# Antibody substitutions against an Imm33 domain protein

This site on the immunity protein Imm33 domain-containing protein from Bacillota posed a mixed chemical problem. Acidic side chains, which are costly to remove from water, lay among hydrophobic ones, and an antibody Fv had to accommodate both. All structures, gains, losses and neutral effects described here were computed rather than measured.

Target: MGLFNKKKSDFIKIKIEDLIEWNEPNGNGCVVSDRITKEGFKVGYMYREQPDEQNPDSGWRFLAGNEDDEYMANSNNHHIFAINTICNYDKDIIPFLHSKTGSCYIRVDSNNFELDDGTKSICVEKRKR

Starting antibody: VH: QVQLQESGPGLVKPSETLSLTCTVSGFSVWKVALHWVRQAPGKGLEWLGVIRDLGSTHYNTPFTSRLTISVDTSKNQFSLKLSSVTAADTAVYYCARAPNPVIDHWGQGTLVTVSS VL: EIVLTQSPDFQSVTPKEKVTITCRASQSLGRLMHWYQQKPDQSPKLLIKHVNTLESGIPSRFSGSGSGTDFTLTINSLEAEDAATYYCQQTESLPWTFGQGTKLEIK

Structure prediction before any mutation:
């Protein structure tokens, strides 16, 4: 998956506050499902893969958790944001952002995520190699 | 309201199997991982293991050959079995849930004494 | 396995004083480090999650700080009810581990 340019005008307009400072050396980019930024779903599924060395990339990927295989396969359904920007869409993710590469979290109720250690079929199937 | 309660025999003979049940309510056992922690008298806390949804488990290294954690989702119960016990296994045993991986609710604890 | 070492093991303190308990990790942690309070004959109780987030219902005299390998629990004005044993815990990697505990008692 390569980096995608942010699409203007289609995203839900929100006020951006400085909620975090991102100091990790590979950069602050993350890939975000349009279900969150255009349709208003909360993050239901998030995982951290190895950062792309050629781009400013935190390694984080954020999904609503309702994306089917066809939605996931279409690169136009995902866009790249700064980590702080996605925190403004959903503040519930903030405590987990410094988790190690390979971490995977699934929202299990309105306020809680469970860490998936990579043995659940959902995390294995949604991760790209 | 989230509740966890341990139950089981308080006395177990050496070499036998310690068997405990944790009955839970106020959350879905098939979505939330369940943990066991123990505390020997006068000692600190020791994490024993976890069972996640779909039944996958991870046990702390000293217990991998003796510990079994299981879940019965129809009864909202999970269980701990620790085989071949010795006096060193005398402890208060807690069950716990840990979303956002932090233990936010503990059972009341049950003392198990291993004695002849 | 990540070892957590608390300091001090034991402290006798006067009410209204500031108390500081440290937890040092054998490896760098993210934010998955937590503090629990345990009074005699009771289950542990969550005080602070994710380094510095106070659990609901916990008095504001408790606070947490730190990063990397060094973490601190602070009680800004000790009250008699704070006599307890305090544990840090990491949930960054399996197996989960606790510090050995710090017992506070009132002079």

Numbering ran sequentially along each chain, not by an antibody scheme. The target site comprised a short helix at Ile94–Phe96 and strands and loops extending to Asp117. Each step modified the incumbent, the best design so far.

## 1. Heavy-chain V32Y

Heavy-chain Val32, in CDR-H1, only grazed target Val108 and Glu114. Predicted binding by the V32Y variant far surpassed that of the starting design, making it the incumbent. Tyrosine packed against target Val108 and Asp109 and hydrogen-bonded to Asp109 and Asn112, probably filling space beyond valine's reach.

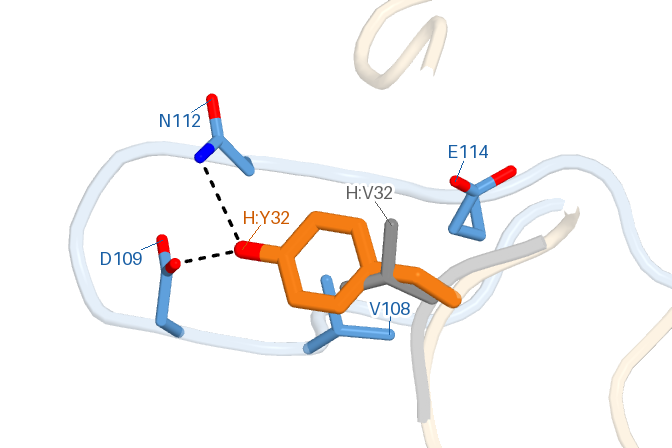
Heavy-chain V32Y is shown with the old side chain gray, the new one orange, and target Val108, Asp109, Asn112 and Glu114 blue. The close-ups each come from a single predicted structure, whose polar contacts are dashed; the text counts only contacts that most of the models share.

## 2. Heavy-chain R52V

Heavy-chain Arg52, in CDR-H2, lay against target Leu115 and Asp117 and hydrogen-bonded to the Leu115 backbone. The computed outcome of R52V was a large decline in binding. Valine merely brushed Asp117, the pose shifted, and heavy-chain Lys31 left target Val108. A short hydrocarbon apparently could not replace arginine's polar reach.

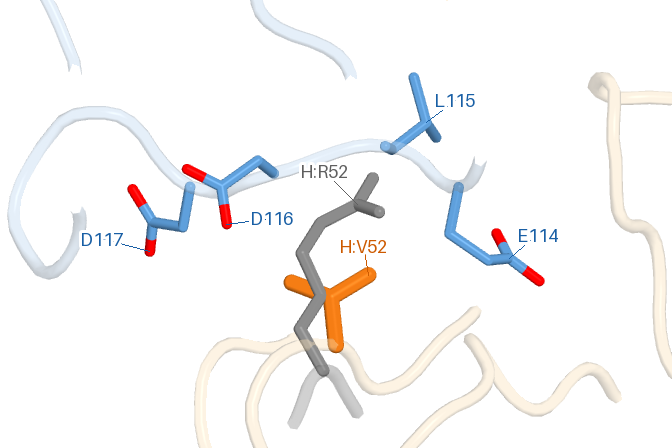
Heavy-chain R52V appears with target Leu115 and Asp117.

## 3. Heavy-chain P99Q

Heavy-chain Pro99, in CDR-H3, rested on target Asn112. The P99Q variant lost much of its predicted affinity. No reliable pose emerged, but proline's restricted backbone may have been shaping the loop.

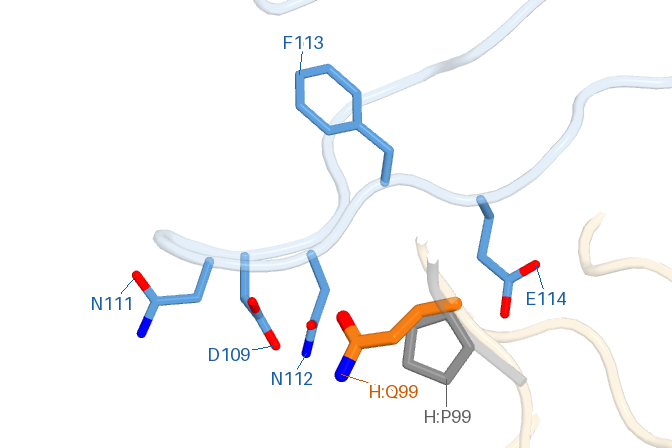
Heavy-chain P99Q is overlaid on the earlier pose near target Asn112.

## 4. Heavy-chain N100L

Heavy-chain Asn100 touched target Phe96 and hydrogen-bonded to Asn112 and the backbones of Asn111 and Phe113. Its own backbone also paired with Phe113. Modelled binding by the N100L variant trailed far behind the incumbent's. The complex could not be placed with confidence, plausibly because leucine, though similar in size, makes no side-chain hydrogen bonds.

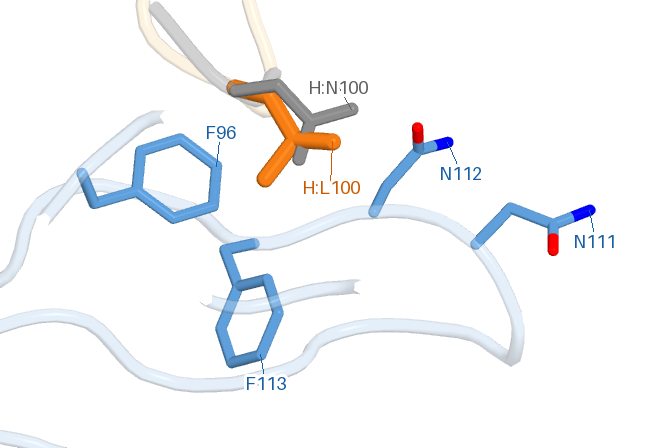
Heavy-chain N100L is overlaid on the earlier pose beside target Phe96, Asn111, Asn112 and Phe113.

## 5. Heavy-chain P101Y

The P101Y substitution replaced a heavy-chain proline that sat against target Phe96 and Tyr105. The result was a steep drop in predicted binding. The pose was uncertain, though tyrosine may have been too bulky here.

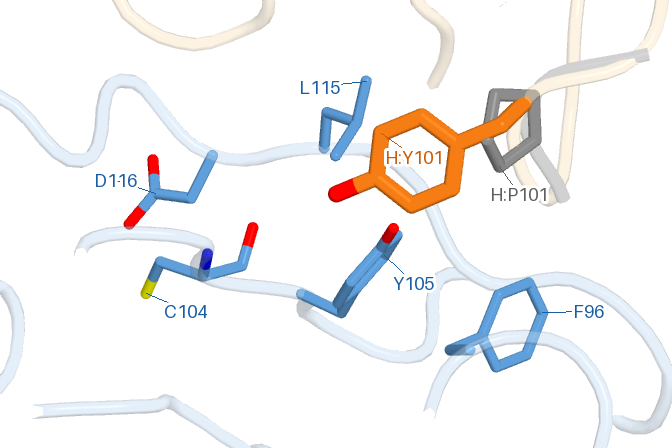
Heavy-chain P101Y is superimposed on the earlier pose with target Phe96, Tyr105 and Leu115.

## 6. Heavy-chain L54R

Heavy-chain Leu54, in CDR-H2, had no persistent target contact. The L54R variant gained predicted affinity and became the incumbent. Arginine found no steady partner either, although light-chain Leu32 now met target Phe96. Attraction to the acidic surface was possible, but local contacts did not explain the gain.

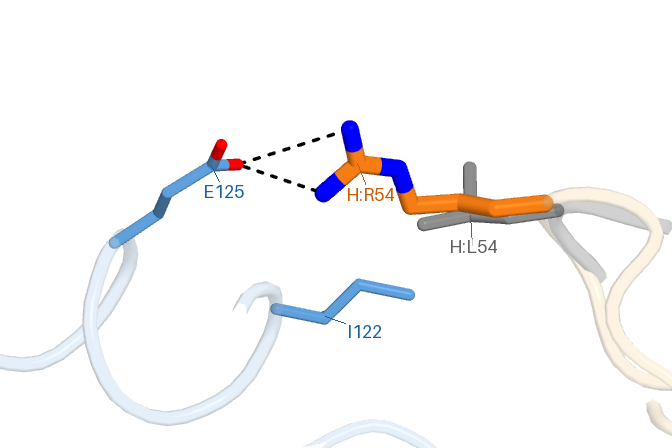
Heavy-chain L54R appears with target Ile122 and Glu125.

## 7. Heavy-chain Y32N/R52S and light-chain G30E

Heavy-chain Tyr32 contacted target Val108, Asp109, Asn112 and Glu114, while heavy-chain Arg52 held Leu115 and now formed salt bridges with Glu114 and Asp117. Light-chain Gly30, in CDR-L1, skimmed target His98. Predicted binding by the triple variant fell far below the incumbent's. No dependable pose remained. Shortening two contact residues was a likely cause, but no substitution was isolated.

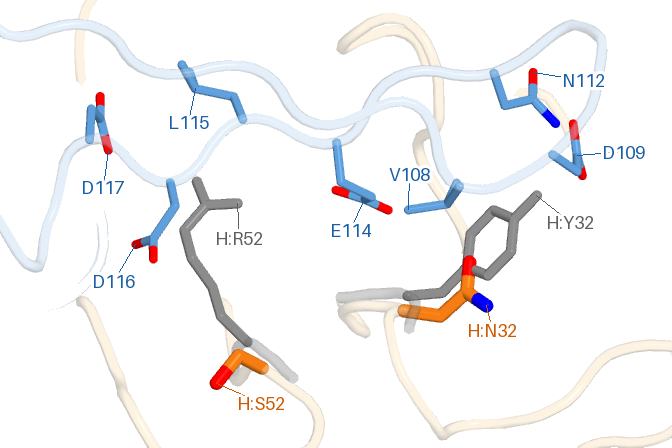
Heavy-chain Y32N/R52S is overlaid on the earlier pose with target Val108, Asp109, Glu114 and Asp117.

## 8. Light-chain M33F

Light-chain Met33, in CDR-L1, made no lasting target contact. With M33F, computed binding was essentially unchanged, and the incumbent stayed. Phenylalanine also remained off the target, which probably explained the neutral result, although heavy-chain Pro101 lost a contact with target Leu115.

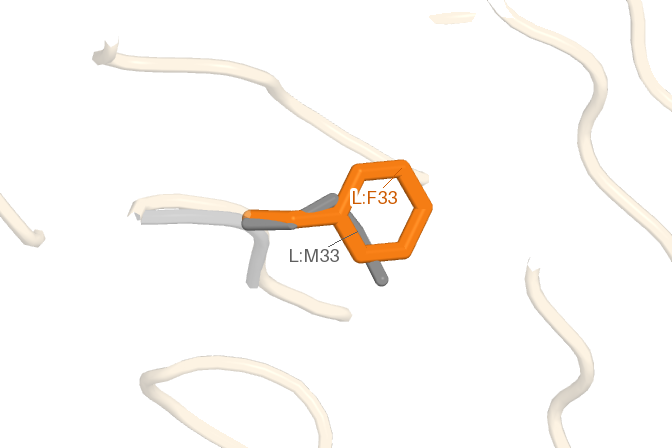
Light-chain M33F is shown with no target residue close enough to draw.

## 9. Heavy-chain P99Q

Heavy-chain Pro99, still against target Asn112, was again changed to glutamine, now with L54R present. The variant suffered a large loss of predicted affinity. Its pose was again unresolved, suggesting that the added arginine could not offset the loss of proline.

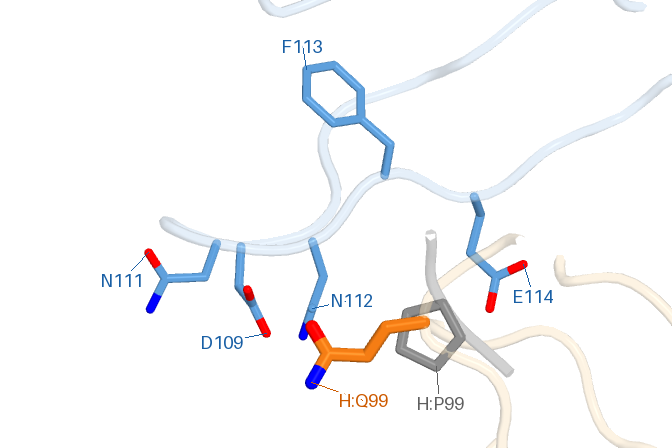
Heavy-chain P99Q is superimposed on the earlier pose near target Asn111, Asn112 and Phe113.

## 10. Heavy-chain P99Y

Tyrosine next replaced the same proline beside target Asn112. Modelled binding by the P99Y variant lagged far behind the incumbent's. No trustworthy pose was found. Similar losses with an amide and an aromatic side chain pointed to a need for proline's compactness or rigidity.

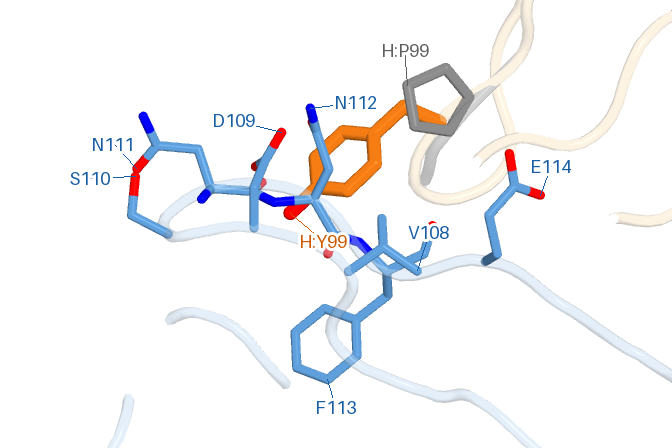
Heavy-chain P99Y is overlaid on the earlier pose with target Val108 through Glu114.

## 11. Heavy-chain Y32F

Y32F removed the hydroxyl from heavy-chain Tyr32, which hydrogen-bonded to target Asp109 and Asn112. The predicted outcome for binding was little change, and tyrosine was retained. Phenylalanine lost those bonds but preserved packing against target Val108, Asn112 and Glu114, so the ring probably supplied most of the benefit.

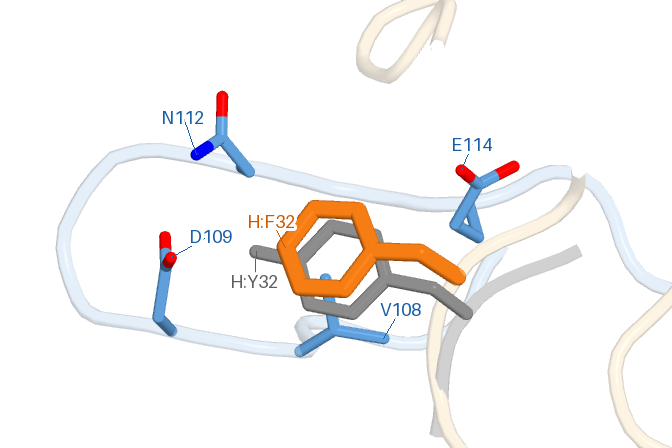
Heavy-chain Y32F appears with target Val108, Asp109, Asn112 and Glu114.

## 12. Heavy-chain Y32M/R52Y/R54N

These heavy-chain substitutions replaced the ring on target Val108, the arginine bridging target Glu114 and Asp117, and the unpartnered Arg54. The variant's predicted affinity fell sharply. Methionine kept target Val108 and Glu114 but not Asp109 or Asn112, tyrosine rested on Asp117, and asparagine grazed Lys120. Lost salt bridges and reduced packing may both have contributed.

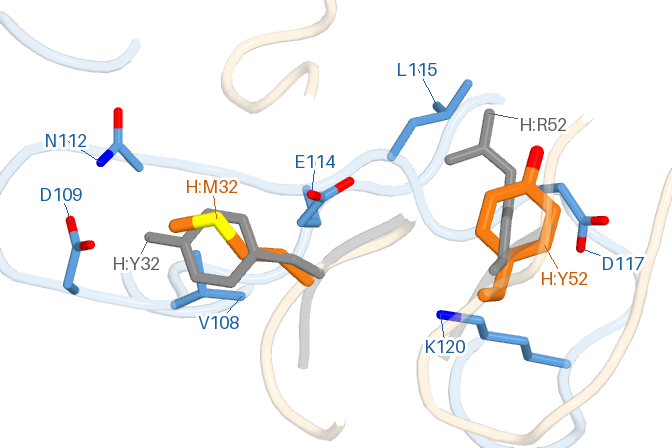
Heavy-chain Y32M/R52Y appears with target Val108, Glu114, Asp117 and Lys120.

## 13. Heavy-chain D53R/P99Q/P101L

In the heavy chain, Asp53 of CDR-H2 lay near the like-charged target Asp116, Pro99 touched target Asn112, and Pro101 met target Phe96, Tyr105 and Leu115. Computed binding by the triple variant trailed the incumbent's by a wide margin.

Heavy-chain Arg53 packed against target Val108 and Glu114, Gln99 against Asn112, and Leu101 against Tyr105 and Glu114. Heavy-chain Arg54 gained a salt bridge to target Asp116, but heavy-chain Lys31 and Tyr32 left Val108, and Tyr32 lost its bond to Asp109. Given steps 3 and 9, P99Q was the likeliest cause.

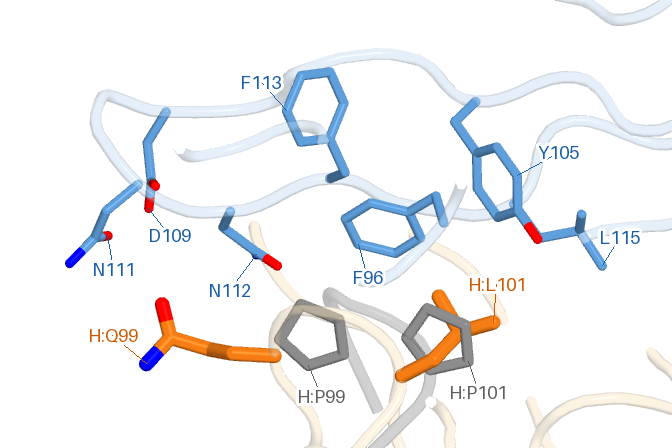
Heavy-chain P99Q/P101L appears with target Phe96, Tyr105, Asn112 and Leu115.

## 14. Heavy-chain R52Y

R52Y alone replaced the heavy-chain arginine engaging target Glu114, Leu115 and Asp117. The outcome was a decline in predicted binding. Tyrosine packed against Asp117 without the salt bridges or backbone bond, and heavy-chain Lys31 and Pro101 lost contacts. Bulk seemed an incomplete substitute for charge. The larger loss in step 12 suggested an added cost from its other substitutions.

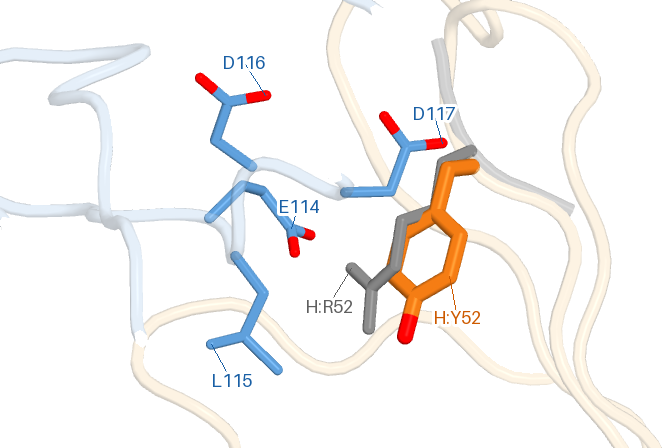
Heavy-chain R52Y appears with target Glu114 through Asp117.

## 15. Heavy-chain A33G/D53R/N100L

In the heavy chain, Ala33 of CDR-H1 bonded through its backbone to target Glu114, Asp53 lay near target Asp116, and Asn100 held target Asn111–Phe113. The triple variant lost a great deal of modelled affinity.

Glycine and leucine kept the main-chain bonds, the new arginine touched target Ile106, and heavy-chain Arg54 paired with Asp116. However, asparagine's side-chain bonds vanished, as did several contacts elsewhere. Step 4 made N100L the main suspect.

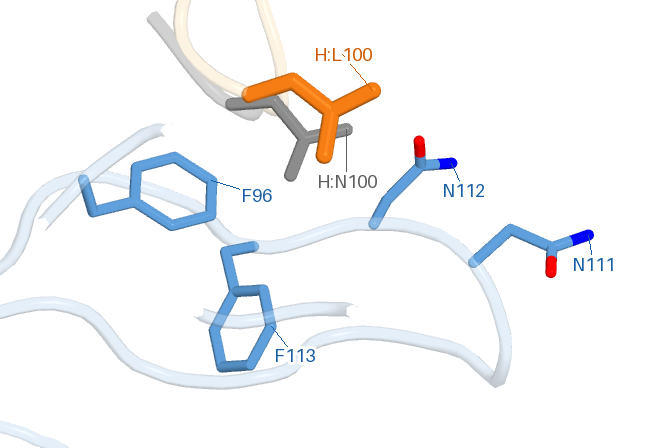
Heavy-chain N100L appears with target Phe96, Asn111, Asn112 and Phe113.

## 16. Heavy-chain W30S/D53R/P101L

In the heavy chain, Trp30 of CDR-H1 had no stable target contact, Asp53 sat near target Asp116, and Pro101 touched target Phe96, Tyr105 and Leu115. Predicted binding by this variant surpassed the incumbent's, and all three substitutions were carried forward.

Serine stayed off the target, leucine packed against target Tyr105 and Leu115, and heavy-chain Arg53 and Arg54 both formed salt bridges with Asp116. Light-chain Leu32 reached target Pro95, while heavy-chain Lys31 and Tyr32 gave up some contacts. Turning repulsion into attraction plausibly helped, though no substitution could be credited alone.

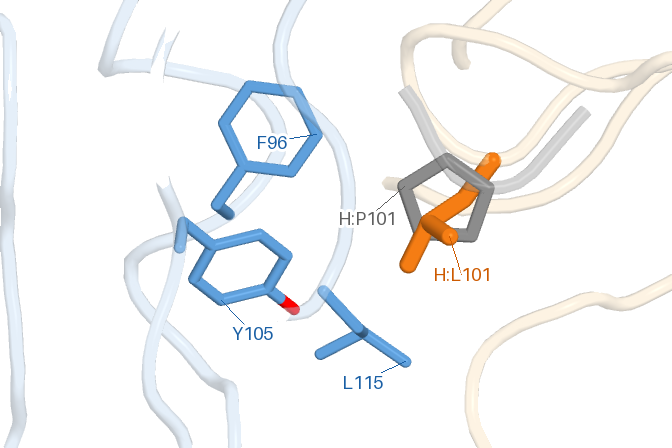
Heavy-chain P101L appears with target Phe96, Tyr105 and Leu115.

## 17. Heavy-chain R54Y/N100D and light-chain H50F

Heavy-chain Arg54 paired with target Asp116, heavy-chain Asn100 bonded to target Asn111–Phe113, and light-chain His50, in CDR-L2, rested on target Pro95. Replacing all three brought a large decline in computed binding. The pose was unreliable and the causes inseparable, but removing a positive charge and adding a negative one probably suited this acidic site poorly.

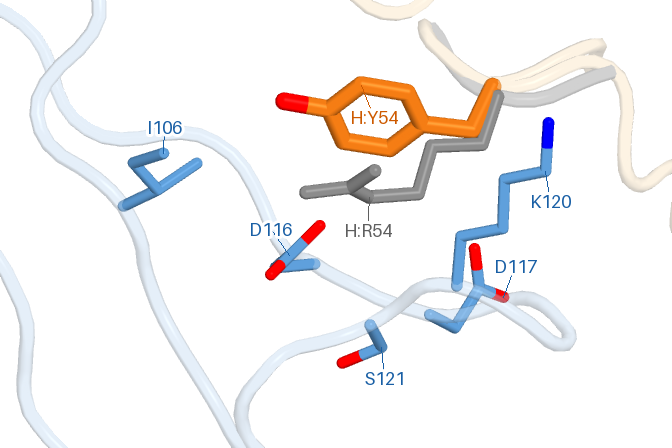
Heavy-chain R54Y is overlaid on the earlier pose with target Asp116, Asp117 and Lys120.

## The final design and the target's preferences

The best design came from step 16. It carried heavy-chain W30S/V32Y/D53R/L54R/P101L, had a confidently modelled interface, and was predicted to bind far better than the start.

Final antibody: VH: QVQLQESGPGLVKPSETLSLTCTVSGFSVSKYALHWVRQAPGKGLEWLGVIRRRGSTHYNTPFTSRLTISVDTSKNQFSLKLSSVTAADTAVYYCARAPNLVIDHWGQGTLVTVSS VL: EIVLTQSPDFQSVTPKEKVTITCRASQSLGRLMHWYQQKPDQSPKLLIKHVNTLESGIPSRFSGSGSGTDFTLTINSLEAEDAATYYCQQTESLPWTFGQGTKLEIK

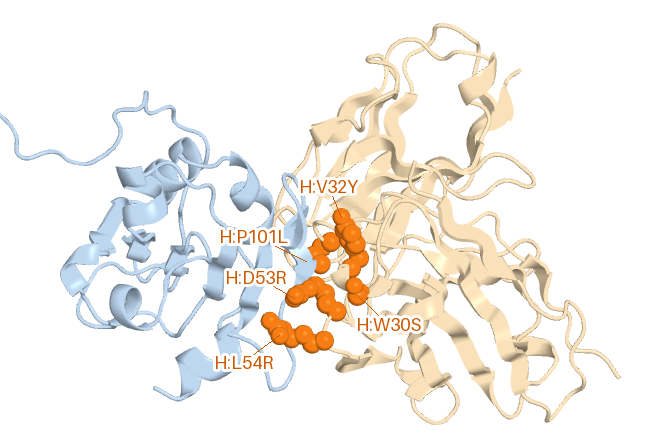
The final complex is shown with the target pale blue, the antibody pale orange, and side chains differing from the start as orange spheres.

In the heavy chain, the predictions favored an aromatic ring at position 32 against target Val108, with the hydroxyl optional. They also favored proline at 99 and asparagine at 100, which hydrogen-bonded to target Asn111–Phe113. Position 101 accepted proline or, alongside other substitutions, leucine against target Tyr105.

Facing target Glu114, Asp116 and Asp117, they favored heavy-chain arginines at 52, 53 and 54, although Arg53 was tested only in combination and Arg52 merely packed against Asp117 in the final model. Light-chain Arg31, Leu32 and His50 covered the target helix, but their preferences were not isolated.

The heavy-chain changes that the predictions argued against were replacing Pro99, Asn100 or Arg52, placing tyrosine at 101 and, less certainly, making the loops more negative.